# Nanobody variants against a DUF3331 protein

The surface this nanobody covers is a patchwork of short strands, loops and a little helix, with exposed backbone, hydrophobic side chains and several acidic residues. It belongs to the target, a DUF3331 domain-containing protein from Burkholderiaceae.

Target sequence: MSNAAANVMINVRIFERPSAHVLIIAWREAGRCCYSEQRWERTKASEAGVCALSGEAIAPGQPVFKPVGDPAPLNQKARIAESSVRDIVEPDDVLA

Starting nanobody: EVQLVESGGGLVQAGGSLRLSCVASGISISLDRMAWYRQPPGNERDWVATIMSRKTRYADSVKGRFTVSRDNAKNTLYLQMNSLEPEDTATYYCWDITYNIWGQGTLVTVSS

Predicted structure:
């Protein structure tokens, strides 16, 4: 990874989890994209990866959330592990 | 300018303990999403632990033995490692996930 890539800020916050299958995410990626209220939907990971929220490893087949939208968002390859948001049980757990 | 510097690694006997430190300069890490990763010799990096503003998460292999914490006054992230096993031998890296900044790593060797 280059030094320039190492300095790119990615701020990820959960606004809301309206259901077991939907997250609303604020995503700010300096110099690339900013989505103030981005819908993410639950799916299974098609490949190994890294959770954008917690940094934990994702195995193929693991439940994850992915961004949705048309046209495809710039962060469409990002994933959030369901395990990293499983314990959101309070009204404020998903606040910006 | 912005740096994360790990320290505290070394040689330790199985069953022993070590505390790793990750000192940040050029940024405040007090509210950042921060993680520890480790790379065993000849292997891929493995996630160890994450601290976020309201919670911590741990890999199953280290739960109950490792504790991540931070000291905002010292702008430092810690990893307390207890009941160390030879399988914990690795270079340990501090990662500021928010800013995507990695430290250089500190080597931990656990002898049997």
């Amino acid at each position: 990874m280059s030094n320039a890539a190492a300095n790119v800020m990615i701020n990820v916050r959960i606004f809301e989890r309206p259901s077991a299958h939907v997250l609303i995410i604020a995503w700010r990626e300096a110099g690339r994209c900013c989505y103030s209220e981005q819908r993410w939907e639950r799916t299974k990971a098609s490949e190994a990866g890294v959770c954008a929220l917690s940094g934990e490893a994702i195995a193929p087949g693991q439940p994850v959330f992915k961004p949705v939208g048309d046209p495809a968002p710039l962060n469409q390859k990002a994933r959030i592990a369901e395990s990293s948001v499983r314990d959101i049980v309070e009204p404020d757990d998903v606040l910006a | 300018e912005v740096q994360l510097v790990e320290s505290g690694g070394g040689l330790v006997q199985a069953g022993g303990s070590l505390r790793l430190s990750c000192v940040a300069s050029g940024i405040s890490i007090s509210l950042d999403r921060m993680a520890w990763y480790r790379q065993p010799p000849g292997n891929e990096r493995d996630w160890v632990a994450t601290i976020m503003s309201r919670k911590t998460r741990y890999a199953d292999s280290v739960k109950g033995r490792f504790t991540v914490s931070r000291d905002n006054a010292k702008n430092t992230l810690y990893l307390q490692m207890n009941s160390l096993e030879p399988e914990d031998t690795a270079t340990y890296y501090c990662w500021d996930i928010t800013y995507n900044i990695w430290g250089q790593g500190t080597l931990v060797t656990v002898s049997s």

Every structure and binding change here is computed by a predictive model, not measured. Numbering runs sequentially along each chain, with no antibody scheme. Each variant is made from and compared with the working design, the best so far, which at first is the starting nanobody.

## N100D

Binder N100, in CDR3, only grazes target A5 and A6. Which binds more strongly, N100D or the working design?

Result: The working design, by a wide predicted margin. The variant has no reliable pose. Such light contacts do not explain the loss, though added negative charge may suit this acidic surface poorly.

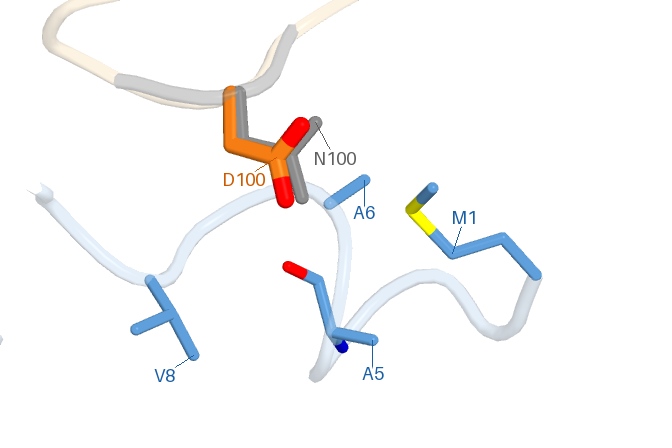
N100D laid onto the earlier pose near target A5 and A6, with the old side chain gray, the new one orange and target residues blue. In every panel, a dashed line is a polar contact in that particular model; some don't hold up in repeat predictions, and the text doesn't count them.

## Y99D

Binder Y99, in CDR3, rests against target M9. Can I order Y99D without worrying about losing binding?

Result: No, predicted binding drops sharply, and the model cannot place the variant with confidence. A small, charged aspartate is probably a poor substitute for an aromatic ring against methionine.

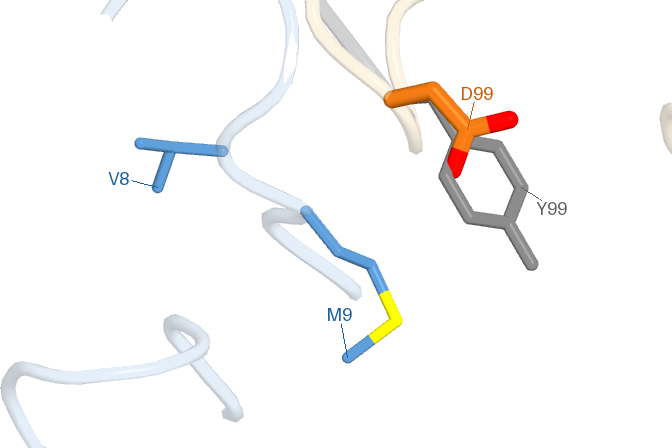
Y99D laid onto the earlier pose, beside target V8 and M9.

## W95S

Binder W95, in CDR3, lies against target V50 and G55. How would W95S change the interaction?

Result: It is predicted to weaken it greatly, leaving no dependable complex. Serine likely cannot cover the valine and the flat glycine surface that the broad indole ring spans.

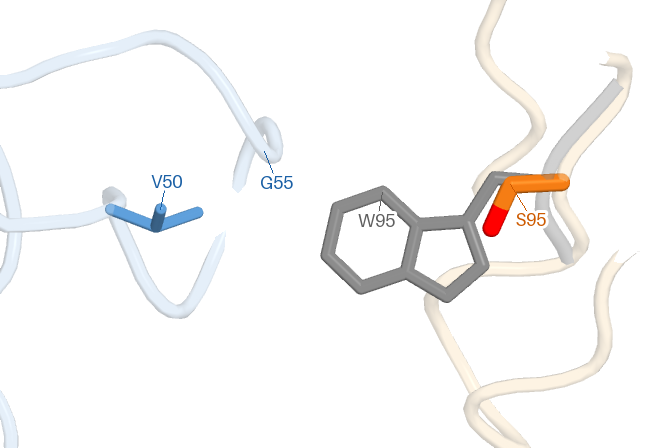
W95S overlaid on the earlier pose, with target V50 and G55.

## R57Y

Binder R57, in CDR2, forms a salt bridge with target E56, hydrogen bonds to the S83 backbone and leans on S83 and S84. Does R57Y make the binder less sticky?

Result: Yes, far less sticky in the prediction, with no settled binding mode. Tyrosine offers bulk but no positive charge, so losing the salt bridge is a plausible cause.

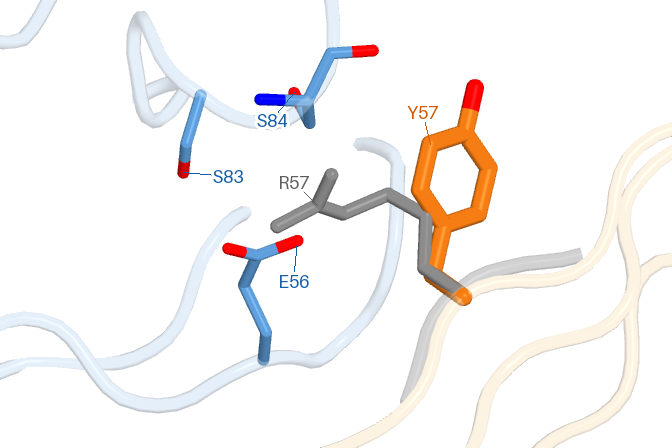
R57Y set on the earlier pose, near target E56, S83 and S84.

## R33L

Binder R33, in CDR1, hydrogen bonds to the backbone of target I10, A52 and L53 and presses against V12 and L53. Does binding drop with R33L?

Result: Yes, computed binding drops steeply, and the pose is uncertain. Leucine might keep some hydrophobic contact, but its side chain cannot donate the hydrogen bonds that seem to anchor this position.

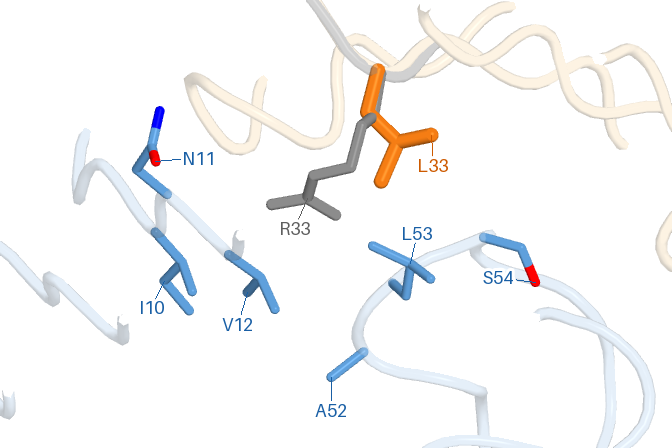
R33L laid onto the earlier pose, among target I10, V12, A52 and L53.

## T98H

Binder T98, in CDR3, shares a backbone-to-backbone hydrogen bond with target I10. Which ranks as the stronger binder, T98H or the working design?

Result: The working design is predicted to be much stronger. No trustworthy pose emerges for the variant. A backbone bond does not itself require threonine, but the larger histidine may keep the chains from lining up.

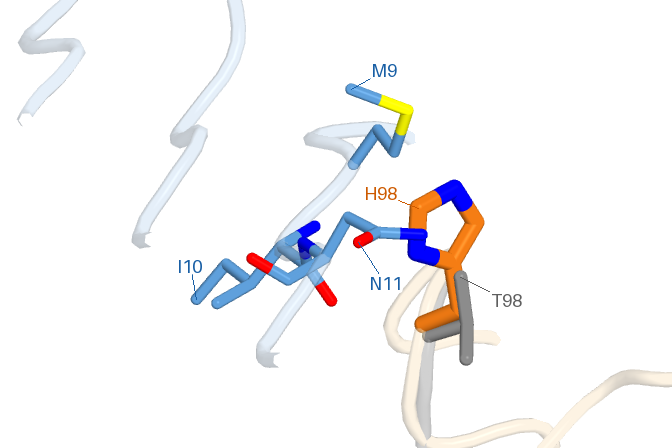
T98H overlaid on the earlier pose, beside target M9, I10 and N11.

## R57N

Binder R57 pairs with target E56 and reaches S83 and S84. Is R57N safe to order without losing binding?

Result: No, binding is expected to fall a long way, and the model finds no convincing fit. Asparagine can hydrogen bond, but it is neutral and probably too short to cover arginine's span.

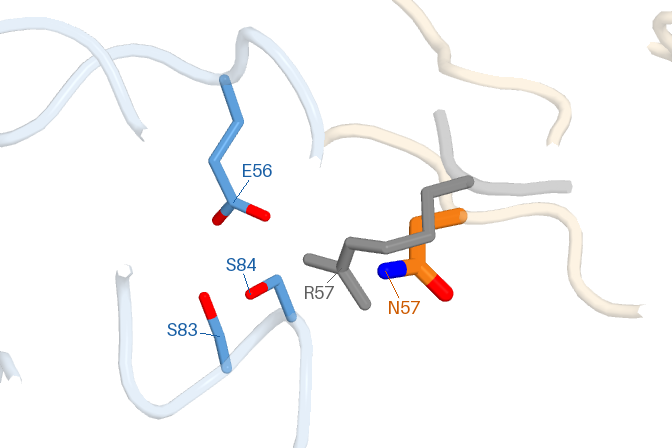
R57N with target E56, S83 and S84.

## R33I

Binder R33 ties into the target backbone at I10, A52 and L53, next to V12. What would R33I do to the interaction?

Result: It would weaken it severely, according to the model, which gives no firm placement. As with leucine, hydrophobic contact alone apparently cannot replace arginine's hydrogen bonds.

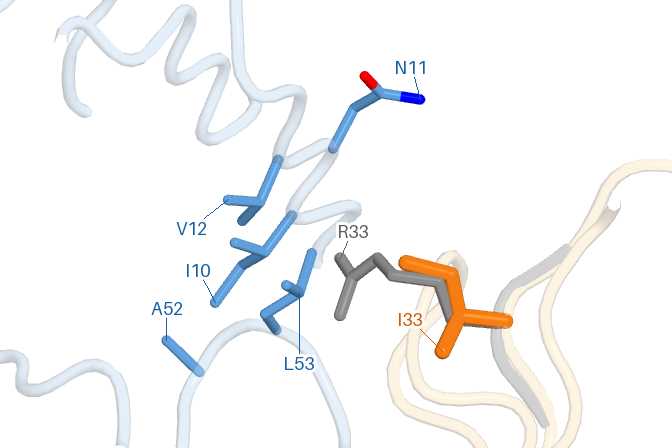
R33I set on the earlier pose, among target I10, V12, A52 and L53.

## T98V

The main chain of binder T98 bonds to that of target I10. With T98V, does the binder become less sticky?

Result: Yes, it is predicted to be much less sticky, and its position is unresolved. Valine has nearly threonine's shape, with a methyl replacing the hydroxyl. That suggests the hydroxyl matters, although the contacts do not show how.

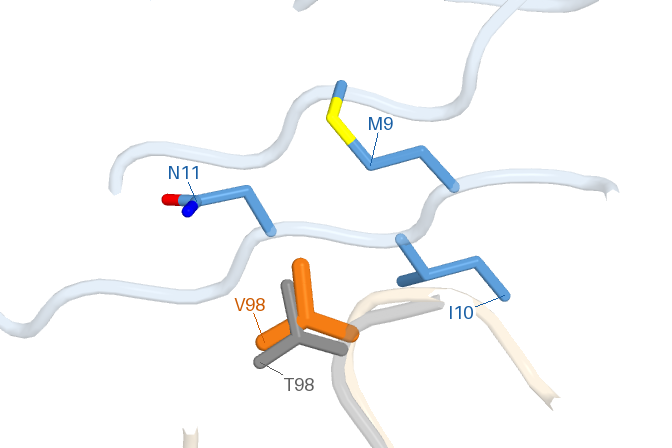
T98V laid onto the earlier pose, beside target M9, I10 and N11.

## K55Y

Binder K55, in CDR2, hydrogen bonds to the backbone of target S84. Does binding drop with K55Y?

Result: No, predicted binding climbs a great deal, and this variant becomes the working design. The tyrosine settles against target I88. Covering that hydrophobic side chain with a ring is probably worth more than a hydrogen bond from a flexible lysine.

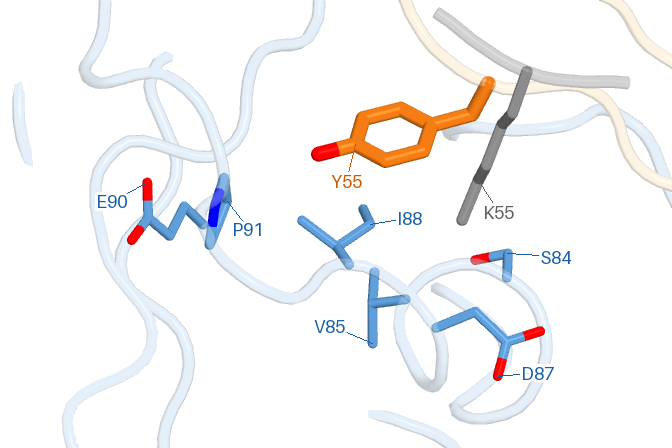
K55Y near target S84, D87, I88 and E90.

## R57Q

Binder R57 contacts target E56, S83 and S84. Which binds more strongly, the working design, now carrying K55Y, or the same design with R57Q added?

Result: The working design, by a large computed margin. The variant has no credible pose. Glutamine is longer than asparagine but also neutral, which again points to a need for positive charge near target E56.

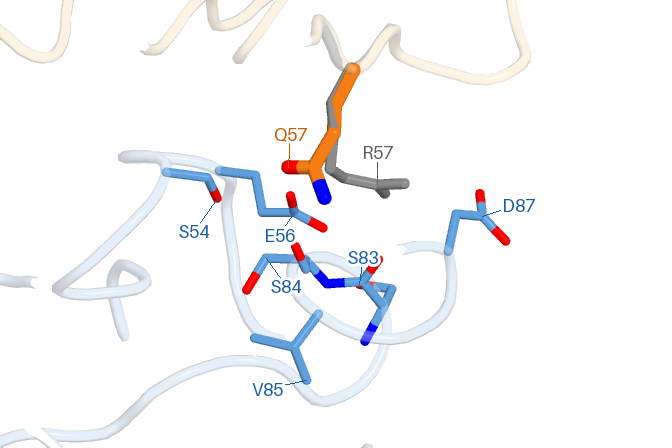
R57Q overlaid on the earlier pose, near target E56, S83 and S84.

## R33E

Binder R33 donates hydrogen bonds to the backbone of target I10, A52 and L53. Can I order R33E and expect to keep binding?

Result: No, a heavy loss is predicted, with no clear bound arrangement. Glutamate accepts hydrogen bonds instead of donating them, and its negative charge would likely be unwelcome among backbone carbonyl oxygens.

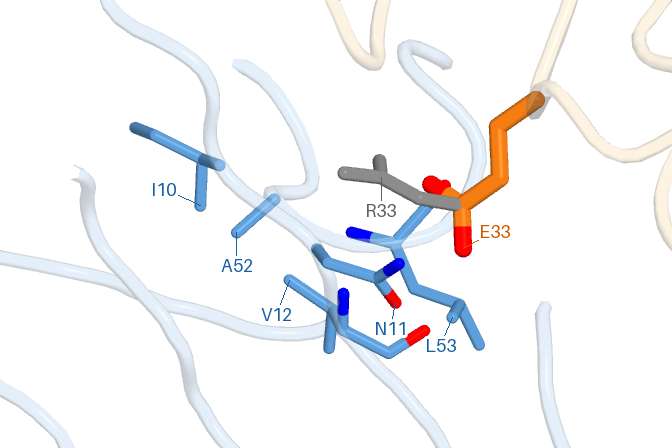
R33E set on the earlier pose, among target I10, V12, A52 and L53.

## R33Y

Besides bonding to the target backbone, binder R33 lies along target V12 and L53. How would R33Y change the interaction?

Result: The modelled interaction becomes far weaker, and the binder cannot be placed reliably. A rigid ring with a single hydroxyl probably cannot mimic the fan of donors at the tip of arginine.

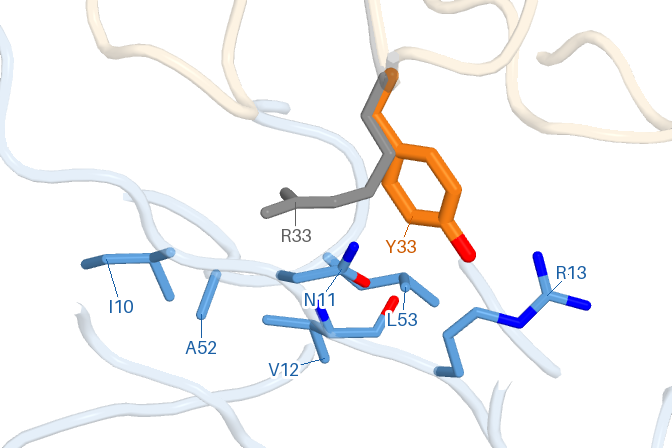
R33Y laid onto the earlier pose, near target I10, V12, R13 and L53.

## T98I

Binder T98 meets target I10 backbone to backbone. Does T98I leave the binder less sticky?

Result: Yes, far less so by prediction, and the pose is in doubt. Isoleucine, like valine, keeps threonine's branching, so branching seems insufficient. The missing hydroxyl is common to every replacement tried here, though its role remains unexplained.

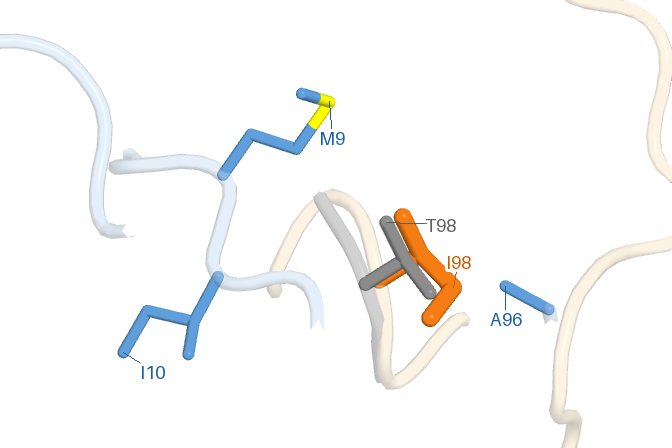
T98I with target M9, I10 and A96.

## Y55R

Binder Y55 sits against target I88. Judging Y55R against the working design, does binding drop?

Result: Yes, it drops sharply in the model, which settles on no definite complex. Both arginine and lysine fare much worse than tyrosine here, suggesting that ring packing matters more than positive charge despite the acidic target residues nearby.

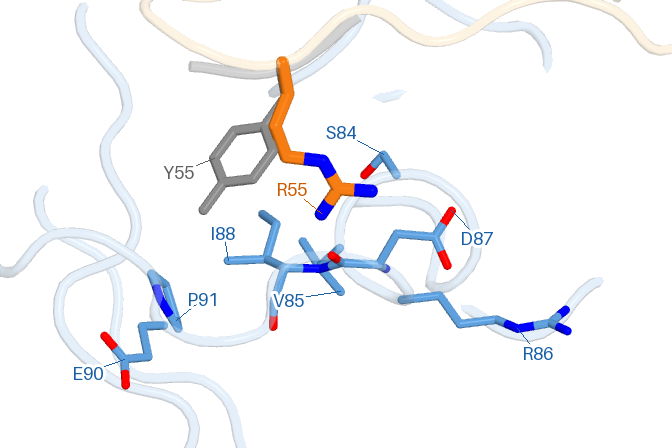
Y55R overlaid on the earlier pose, near target S84, D87, I88 and E90.

## S53G

Binder S53, in CDR2, makes no consistent contact with the target. Which binds more strongly, S53G or the working design?

Result: The variant is predicted to be stronger and becomes the working design. The glycine only brushes target D93, but its neighbors gain contacts. Binder R54 recovers a salt bridge with D93 seen in the starting design, while binder Y55 packs against D93 and hydrogen bonds to the target V89 backbone. Glycine's backbone freedom may let the loop sit closer.

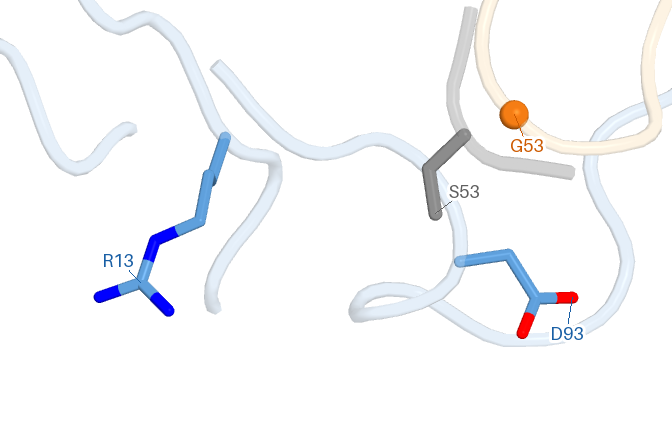
S53G with target R13 and D93.

## R54K

Binder R54, in CDR2, forms a salt bridge with target D93. Can I order R54K without worrying about binding?

Result: Yes, predicted binding holds about steady. Lysine keeps the salt bridge and lies against D93, while binder Y55 loses its packing there. Either positive side chain seems to serve, and the working design keeps R54.

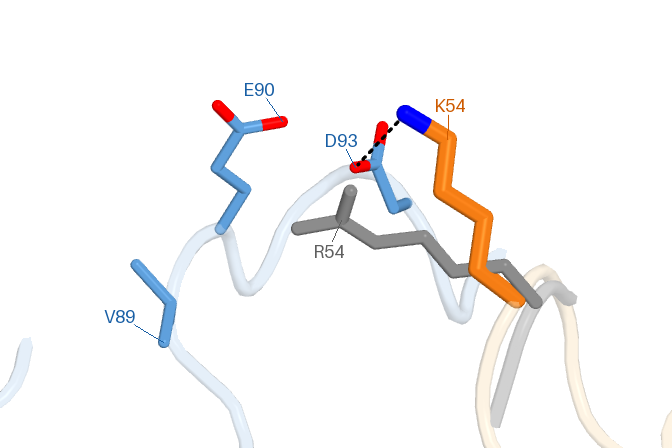
R54K with target V89, E90 and D93.

## D32F

Binder D32, in CDR1, makes only glancing contact with target A96. How would D32F change the interaction?

Result: The model expects little change. Phenylalanine rests on target L95, and binder T98 gains contact with target M9. The new contacts bring no clear benefit, perhaps in part because L95 lies at the target's potentially mobile end. The mutation is not carried forward.

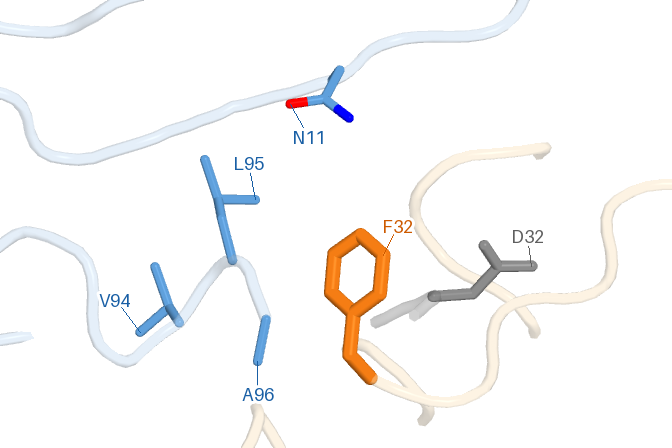
D32F with target N11, V94, L95 and A96.

## The final design

The best design overall is K55Y+S53G. It has a confidently modelled interface and is predicted to bind far better than the starting nanobody.

Final sequence: EVQLVESGGGLVQAGGSLRLSCVASGISISLDRMAWYRQPPGNERDWVATIMGRYTRYADSVKGRFTVSRDNAKNTLYLQMNSLEPEDTATYYCWDITYNIWGQGTLVTVSS

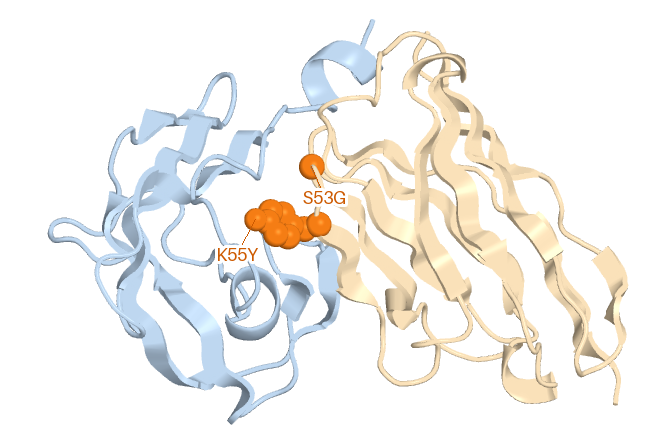
The whole final complex, with the target pale blue, the binder pale orange and the K55Y+S53G positions as orange spheres.

## What does this target want from a binder?

The predictions favor arginine at binder positions 33 and 57. R33 bonds to the backbone of target I10, A52 and L53, while R57 links target E56 with S83 and S84. They also favor aromatic rings over hydrophobic spots: binder W95 on target V50 and G55, binder Y99 on target M9, and binder Y55 on target I88. Binder Y37, W47, T50, M52 and I97 line the target stretch from L53 to E56, but no variant tests them.

In CDR2, the model prefers glycine to serine at 53, apparently for the sake of its neighbors, and accepts arginine or lysine at 54, facing target D93. In CDR3 it prefers T98 and N100, even though their contacts do not reveal why. Position 32 in CDR1 takes aspartate or phenylalanine about equally well.

On the binder, the predictions argue against replacing R33, R57 or T98, trading the CDR3 aromatics for small polar residues, putting aspartate at 99 or 100, or using a long basic side chain at 55.